The target is ferredoxin from Pyrobaculum islandicum: MAELAKYERVVIDQDICISCGACVAACPYQALELDENGKSRLIWEKCKDDFSCVAVCPVKAISKASEATPEAKAKKGWYRFGKSLTPEEQKAFEEWKTKYGITAPPV

The starting binder is a nanobody, numbered sequentially along its chain: EVQLVESGGGLVQPGRSLTLSCAASGFTSSDSYDGWYRQAPGKQRELVAAIYGGLPIYADSVKGRFTISRDNAKNSIYLQMNSLRPEDTALYYCAAFDFKYSKFYWGQGTQVTVSS

Predicted starting complex, target first:
């Protein structure tokens, strides 16, 4: 079993994001970064459901995947992989997309 | 109009302390996100510390050494910087997000130089 399959993770609505960097500073797993436009972006395999990023976001641009809107889940650009995934990890990723209704592709 | 004015920067030796202050004016709300950012030459501006709803947030590089606080009566935001290192050398900016107007405001910056 890939350990990555147990995490809910977060969805980021980059249109709402104000580029403050609070989520990046708050995450103990370094699962968040600012993209080339200054917008918050998730590094999918690093997230371990800490959720400090949700709590510190001053504009509520970041939600738990179970609580995010379908609109936010469909937007492009808010997550990527920080590594090549093994076949087991790829299966966990596809199950995650199905479970939480994630329609956006990774960057 | 909202104005943020930083003070307290300077030249100090490694291991010493400084307190940065940010006097805020023109805000109409006590509910704000307040932060200190820094930018070293050739680097991107980065968050150093923030406070929102009483909860402080720190970059890993300063955790345990820096303390952010807000004094609502004085409408001021402080950054206590202890155990300063040469790597802390940067221009430090106070910033605030005003939820009433959905707008970020920035100070002019105060230089902190840590050098032996």
């Amino acid at each position: 079993m890939a350990e990555l399959a147990k995490y809910e993770r977060v969805v980021i609505d980059q249109d709402i994001c104000i580029s403050c960097g609070a989520c990046v500073a708050a995450c103990p797993y370094q699962a968040l970064e600012l993209d080339e436009n200054g917008k918050s972006r998730l590094i999918w395999e690093k997230c371990k459901d800490d959720f400090s990023c949700v709590a510190v976001c001053p504009v509520k641009a970041i939600s738990k995947a179970s609580e995010a809107t379908p609109e936010a889940k469909a937007k492009k650009g808010w997550y990527r992989f920080g590594k090549s995934l093994t076949p087991e990890e790829q299966k966990a990723f596809e199950e995650w997309k199905t479970k939480y209704g994630i329609t956006a592709p990774p960057v | 109009e909202v104005q943020l004015v930083e003070s307290g920067g300077g030249l100090v030796q490694p291991g010493r302390s400084l307190t940065l202050s940010c006097a805020a004016s023109g805000f109409t709300s006590s509910d704000s996100y307040d932060g200190w950012y820094r930018q070293a030459p050739g680097k991107q501006r980065e968050l150093v510390a923030a406070i929102y709803g009483g909860l402080p947030i720190y970059a890993d590089s300063v955790k345990g050494r820096f303390t952010i606080s807000r004094d609502n009566a004085k409408n001021s935001i402080y950054l206590q910087m202890n155990s300063l290192r040469p790597e802390d050398t940067a221009l430090y900016y106070c910033a605030a997000f005003d939820f009433k107007y959905s707008k970020f405001y920035w100070g002019q910056g105060t230089q902190v130089t840590v050098s032996s």

All structures and effects on binding here are computed, not measured, and may be mistaken.

What happens with Phe97→Tyr and Phe104→Trp in the binder's CDR3, where Phe97 touches target Ile18 and Val59, and Phe104 touches target Ile18 and Cys20? The modelled interaction gets much stronger, and this variant becomes the incumbent, the design to beat. Trp104 hydrogen-bonds to the backbone of target Ile18 and rests against Cys20, while binder Tyr97 and now Phe99 contact Ile18. The indole NH, a donor that phenylalanine lacks, probably helps, though the two replacements cannot be separated here.

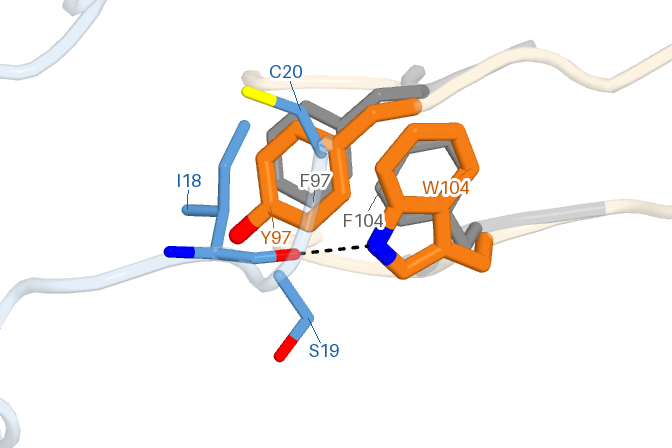
Phe104→Trp and Phe97→Tyr near target Ile18, Ser19 and Cys20, with the old binder overlaid on the new pose, old side chains in gray, new ones in orange and target residues in blue. These views use one predicted model apiece and draw its polar contacts as dashes; a bond that most other predictions lack is treated as absent in the text.

What if the same binder positions take Tyr97→Ile and Trp104→Lys, changing the rings that meet target Ile18 and Cys20? Predicted affinity decreases sharply, and the incumbent stays. The variant cannot be placed reliably on the target. Plausibly, a smaller branched side chain and a flexible charged one cover this nonpolar patch poorly.

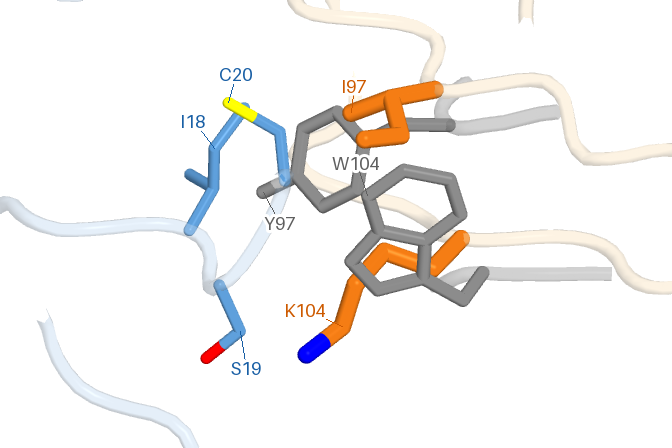
Trp104→Lys and Tyr97→Ile, shown with target Ile18, Ser19 and Cys20.

Does Ser102→Lys matter, at a binder CDR3 position with no lasting target contact? The variant is predicted to bind slightly better and becomes the incumbent. Lys102 finds no steady partner either, so contacts do not explain the small gain.

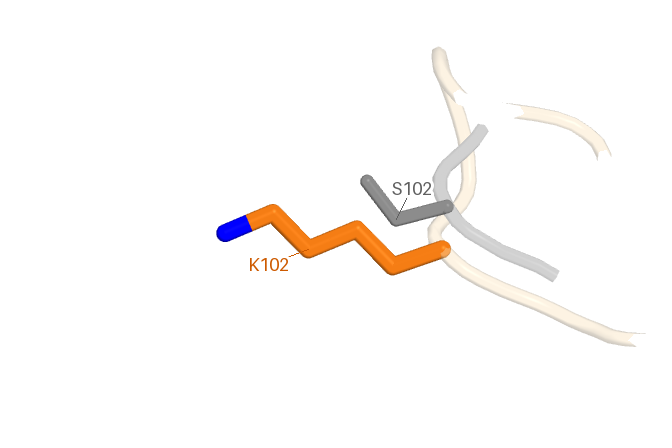
Ser102→Lys, with no target residue near enough to draw.

How does Ile57→Val fare in the binder's CDR2, where isoleucine lies against target Ala22 and Val56? Predicted affinity increases, and Val57 is carried forward. Valine touches the same residues with one carbon fewer. It may fit this surface more comfortably, although the unchanged contacts do not show why.

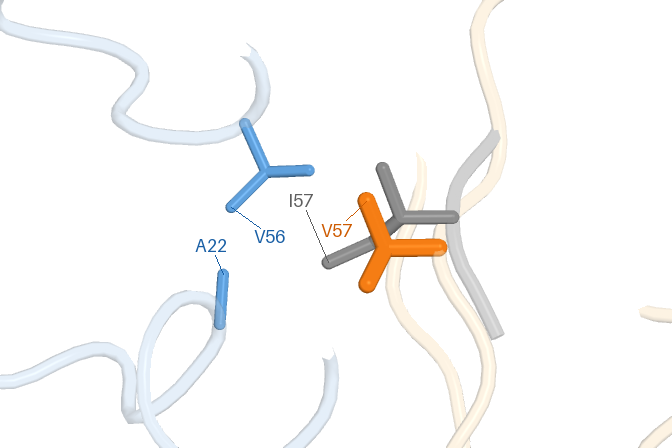
Ile57→Val beside target Ala22 and Val56.

Binder Tyr33, in CDR1, touches target Ile18, Cys20 and Pro58, while binder Trp104 bonds to the Ile18 backbone. What follows from Tyr33→Ile with Trp104→Leu? This variant is predicted to bind far more weakly and is dropped. No dependable pose emerges. Both new side chains are hydrophobic, which suggests that greasiness alone cannot stand in for the rings' shape or the hydrogen bond.

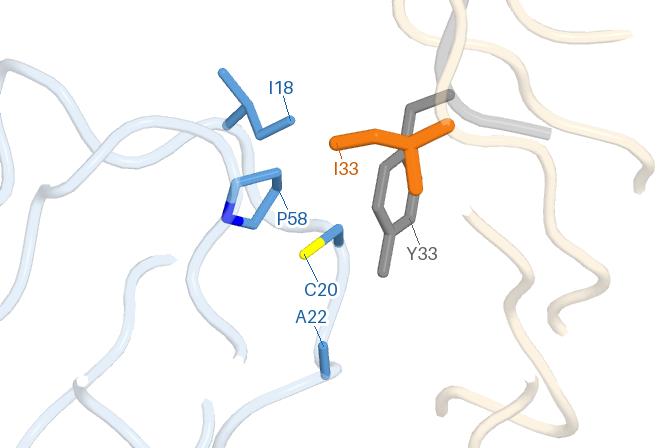
Tyr33→Ile, shown with target Ile18, Cys20, Ala22 and Pro58.

And if those same binder residues around target Ile18 and Cys20 undergo Tyr33→Phe and Trp104→Phe? The modelled interaction gets weaker, so the incumbent holds. Phe33 touches target Cys20, Ala22 and Pro58, while Phe104 meets Ile18 and Cys20 without the backbone hydrogen bond. Binder Phe99 also loses Ile18. The missing bond is a likely cost, though both replacements could contribute.

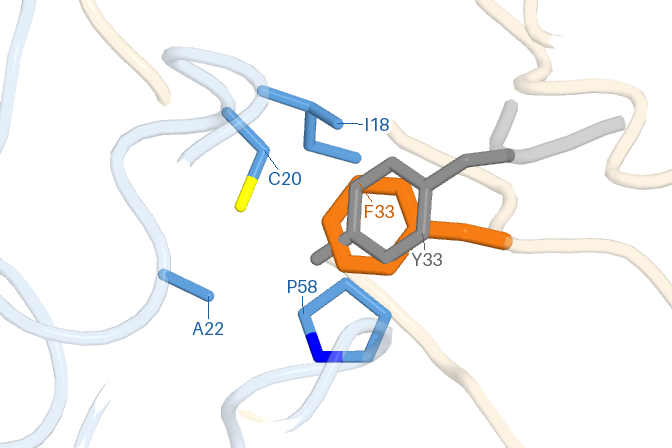
Tyr33→Phe among target Ile18, Cys20, Ala22 and Pro58.

Binder Tyr58, in CDR2, only grazes target Ala25, and binder Tyr97 leans on target Ile18. What do Tyr58→Arg and Tyr97→Trp bring? Predicted affinity decreases greatly, and neither is kept. The new residues retain those contacts, but others shift: binder Tyr52 leaves target Pro58, binder Phe99 leaves Ile18, and binder Val57 moves from target Val56 to Ala25 and Ala26. The bulkier ring may nudge the binder out of place, or the new charge may be unwelcome.

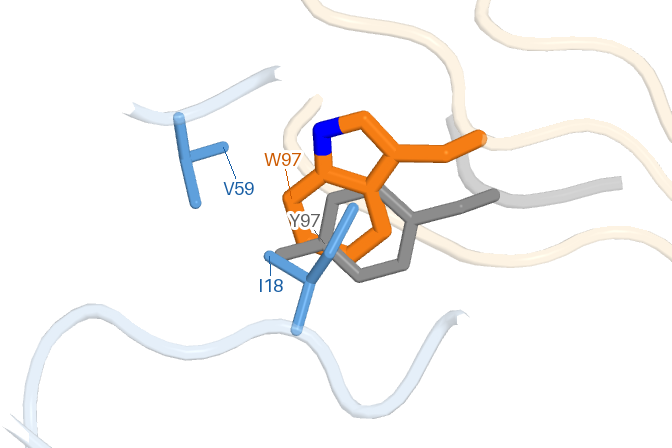
Tyr97→Trp near target Ile18 and Val59.

What does Tyr33→Trp do alone, where the binder's tyrosine meets target Ile18, Cys20 and Pro58? The variant is predicted to bind much worse, leaving the incumbent in place. Its position on the target is uncertain. This loss belongs to a single replacement, and the likeliest reading is that the fused rings are too large for the space.

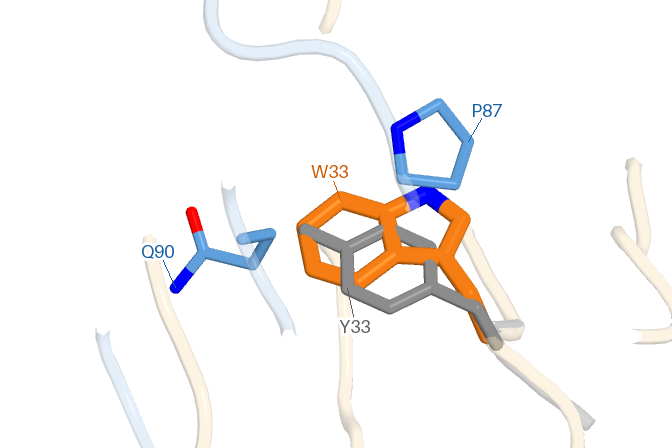
Tyr33→Trp with target Pro87 and Gln90, the old binder overlaid on the new pose.

How about Tyr33→Phe at that same site, paired with Lys102→Arg, where the binder's lysine has no stable target partner? Predicted affinity is essentially unchanged, and the incumbent remains. Phe33 trades target Ile18 for Ala22, Arg102 makes no steady contact, and binder Asp60 gains a hydrogen bond to target Gln30. The tyrosine hydroxyl looks dispensable, which points toward Trp104→Phe as the costly half of the earlier pairing.

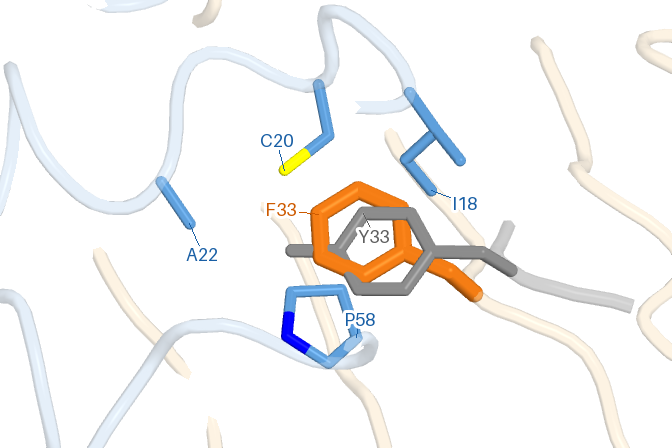
Tyr33→Phe beside target Ile18, Cys20, Ala22 and Pro58.

Binder Tyr97 touches target Ile18, and binder Trp104 engages its backbone and target Cys20. Where do Tyr97→Val and Trp104→Leu lead? The modelled interaction gets far weaker, and the variant is set aside. Val97 now touches target Pro58, Leu104 meets Ile18 and Cys20 with no hydrogen bond, and binder Phe99 loses target Ile18 and Val59. The smaller side chains probably fail to hold CDR3 in its former arrangement.

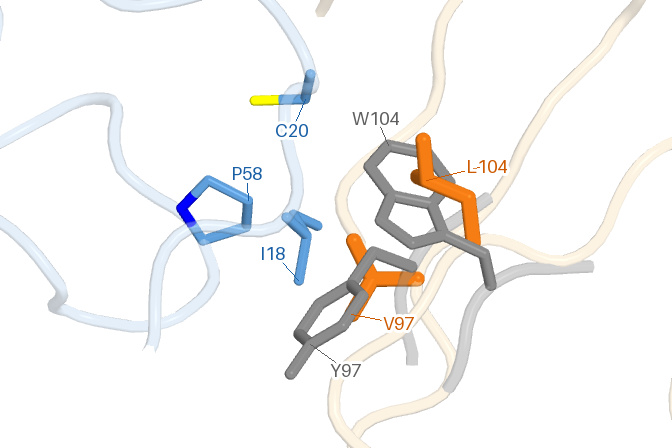
Trp104→Leu and Tyr97→Val near target Ile18, Cys20 and Pro58, the old binder overlaid on the new pose.

Binder Tyr33 and the CDR2 residue Tyr52 both lie against target Pro58. What comes of Tyr33→Phe with Tyr52→Asp? The variant is predicted to bind about as well as the incumbent, which stays. Phe33 contacts target Cys20, Ala22 and Pro58, while Asp52 only brushes the proline. Binder Phe99 shifts from Ile18 onto Pro58, perhaps making up for the lost ring.

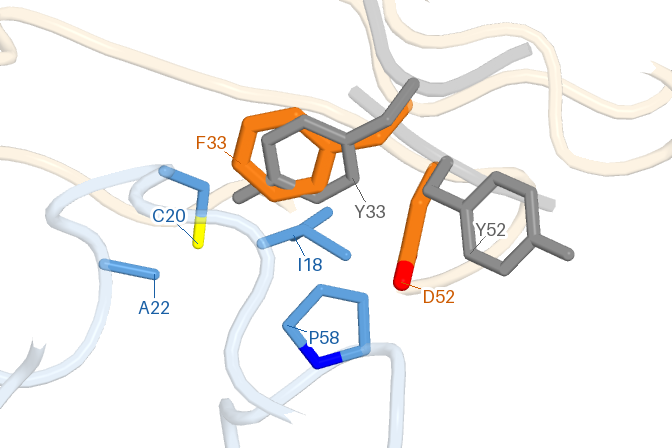
Tyr33→Phe and Tyr52→Asp with target Ile18, Cys20, Ala22 and Pro58.

What if Tyr33→Phe, beside target Ile18, Cys20 and Pro58, comes with Gly53→Asp, at a binder CDR2 position without steady contact? This variant is predicted to bind more tightly and becomes the incumbent. Phe33 again exchanges Ile18 for Ala22, and Asp53 has no lasting partner. Binder Val57 moves from target Val56 to Ala26, binder Phe99 adds Pro58, and binder Trp104 adds packing against Ile18. Since other Phe33 variants bring no gain, Asp53 may help by restraining the loop, but it is never tested alone.

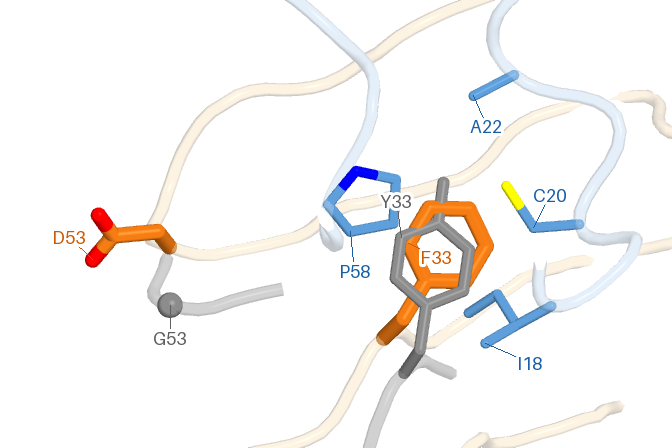
Tyr33→Phe and Gly53→Asp with target Ile18, Cys20, Ala22 and Pro58.

Neither Asp34 in the binder's CDR1 nor Gly54 in its CDR2 touches the target consistently. Do Asp34→Glu and Gly54→Thr make a difference? Predicted affinity decreases, and both are discarded. The new residues also lack steady contacts, but binder Val57 slips from target Ala26 back to Val56, and binder Trp104 loses its packing against Ile18. An indirect change in loop shape could be responsible.

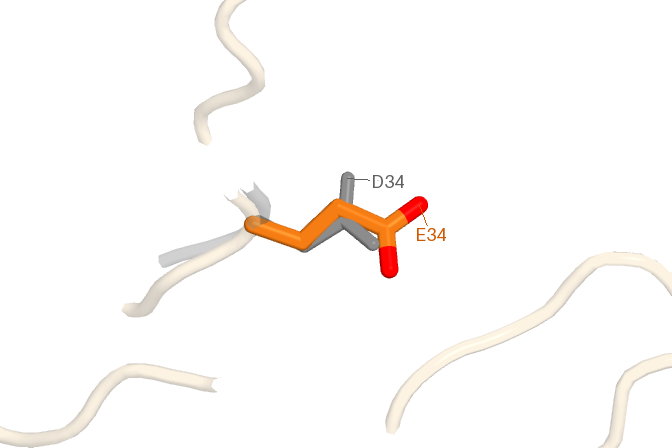
Asp34→Glu, with no target residue near enough to draw.

Binder Ala59, in CDR2, skims target Ala25, while binder Tyr97 sits against target Ile18. What is the effect of Ala59→Asn with Tyr97→Val? The variant is predicted to bind far worse, and the incumbent stands. Both new residues keep those contacts, and binder Asp60 bonds to target Gln30, yet binder Phe99 loses Ile18 and binder Val57 trades target Ala26 for Val56. As in the other Val97 variant, losing the ring may leave Phe99 unsupported, though Asn59 could share the blame.

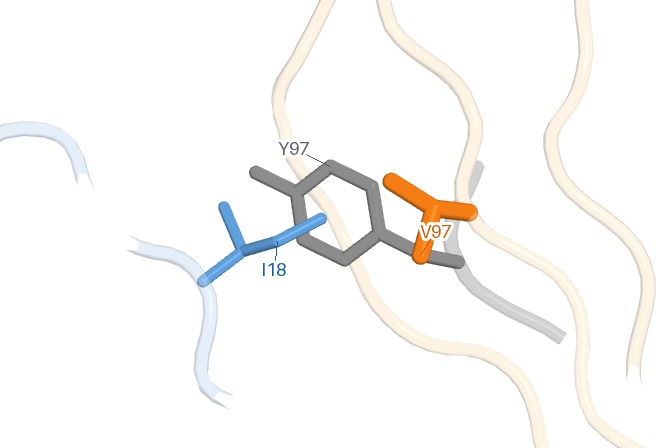
Tyr97→Val beside target Ile18.

The best design overall carries Tyr33→Phe, Gly53→Asp, Ile57→Val, Phe97→Tyr, Ser102→Lys and Phe104→Trp, and is predicted to bind far more tightly than the start: EVQLVESGGGLVQPGRSLTLSCAASGFTSSDSFDGWYRQAPGKQRELVAAIYDGLPVYADSVKGRFTISRDNAKNSIYLQMNSLRPEDTALYYCAAYDFKYKKWYWGQGTQVTVSS

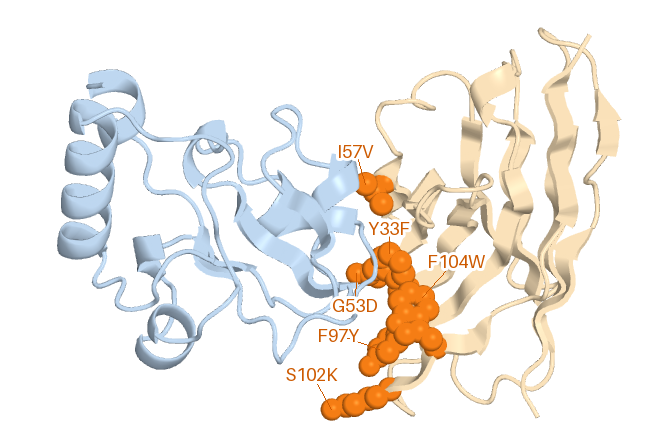
The whole final complex, with the target in pale blue, the binder in pale orange and side chains that differ from the start as orange spheres.

The predictions favor a binder that lays aromatic rings over target Ile18, Cys20, Pro58 and Val59 and hydrogen-bonds to the exposed backbone there. At binder position 104 they favor tryptophan, which both packs and bonds to Ile18, together with tyrosine at 97 and the neighboring Phe99. Position 33 suits a single ring, phenylalanine or tyrosine, and position 57 prefers valine to isoleucine. In the binder's framework, Tyr37 bonds to the backbone of target Cys20 and Leu47 covers target Gly21 and Ala22, although these two, like Phe99, are never varied. Binder Tyr52 touches Pro58 but appears more forgiving, while Asp53 and Lys102 accompany predicted gains without steady contact.

The predictions argue against tryptophan at 33 and against giving up the ring at 33, 97 or 104, although the evidence on ring loss comes from paired replacements. Every variant that strips a ring from one of those positions is predicted to bind far worse, even when the new side chain is hydrophobic.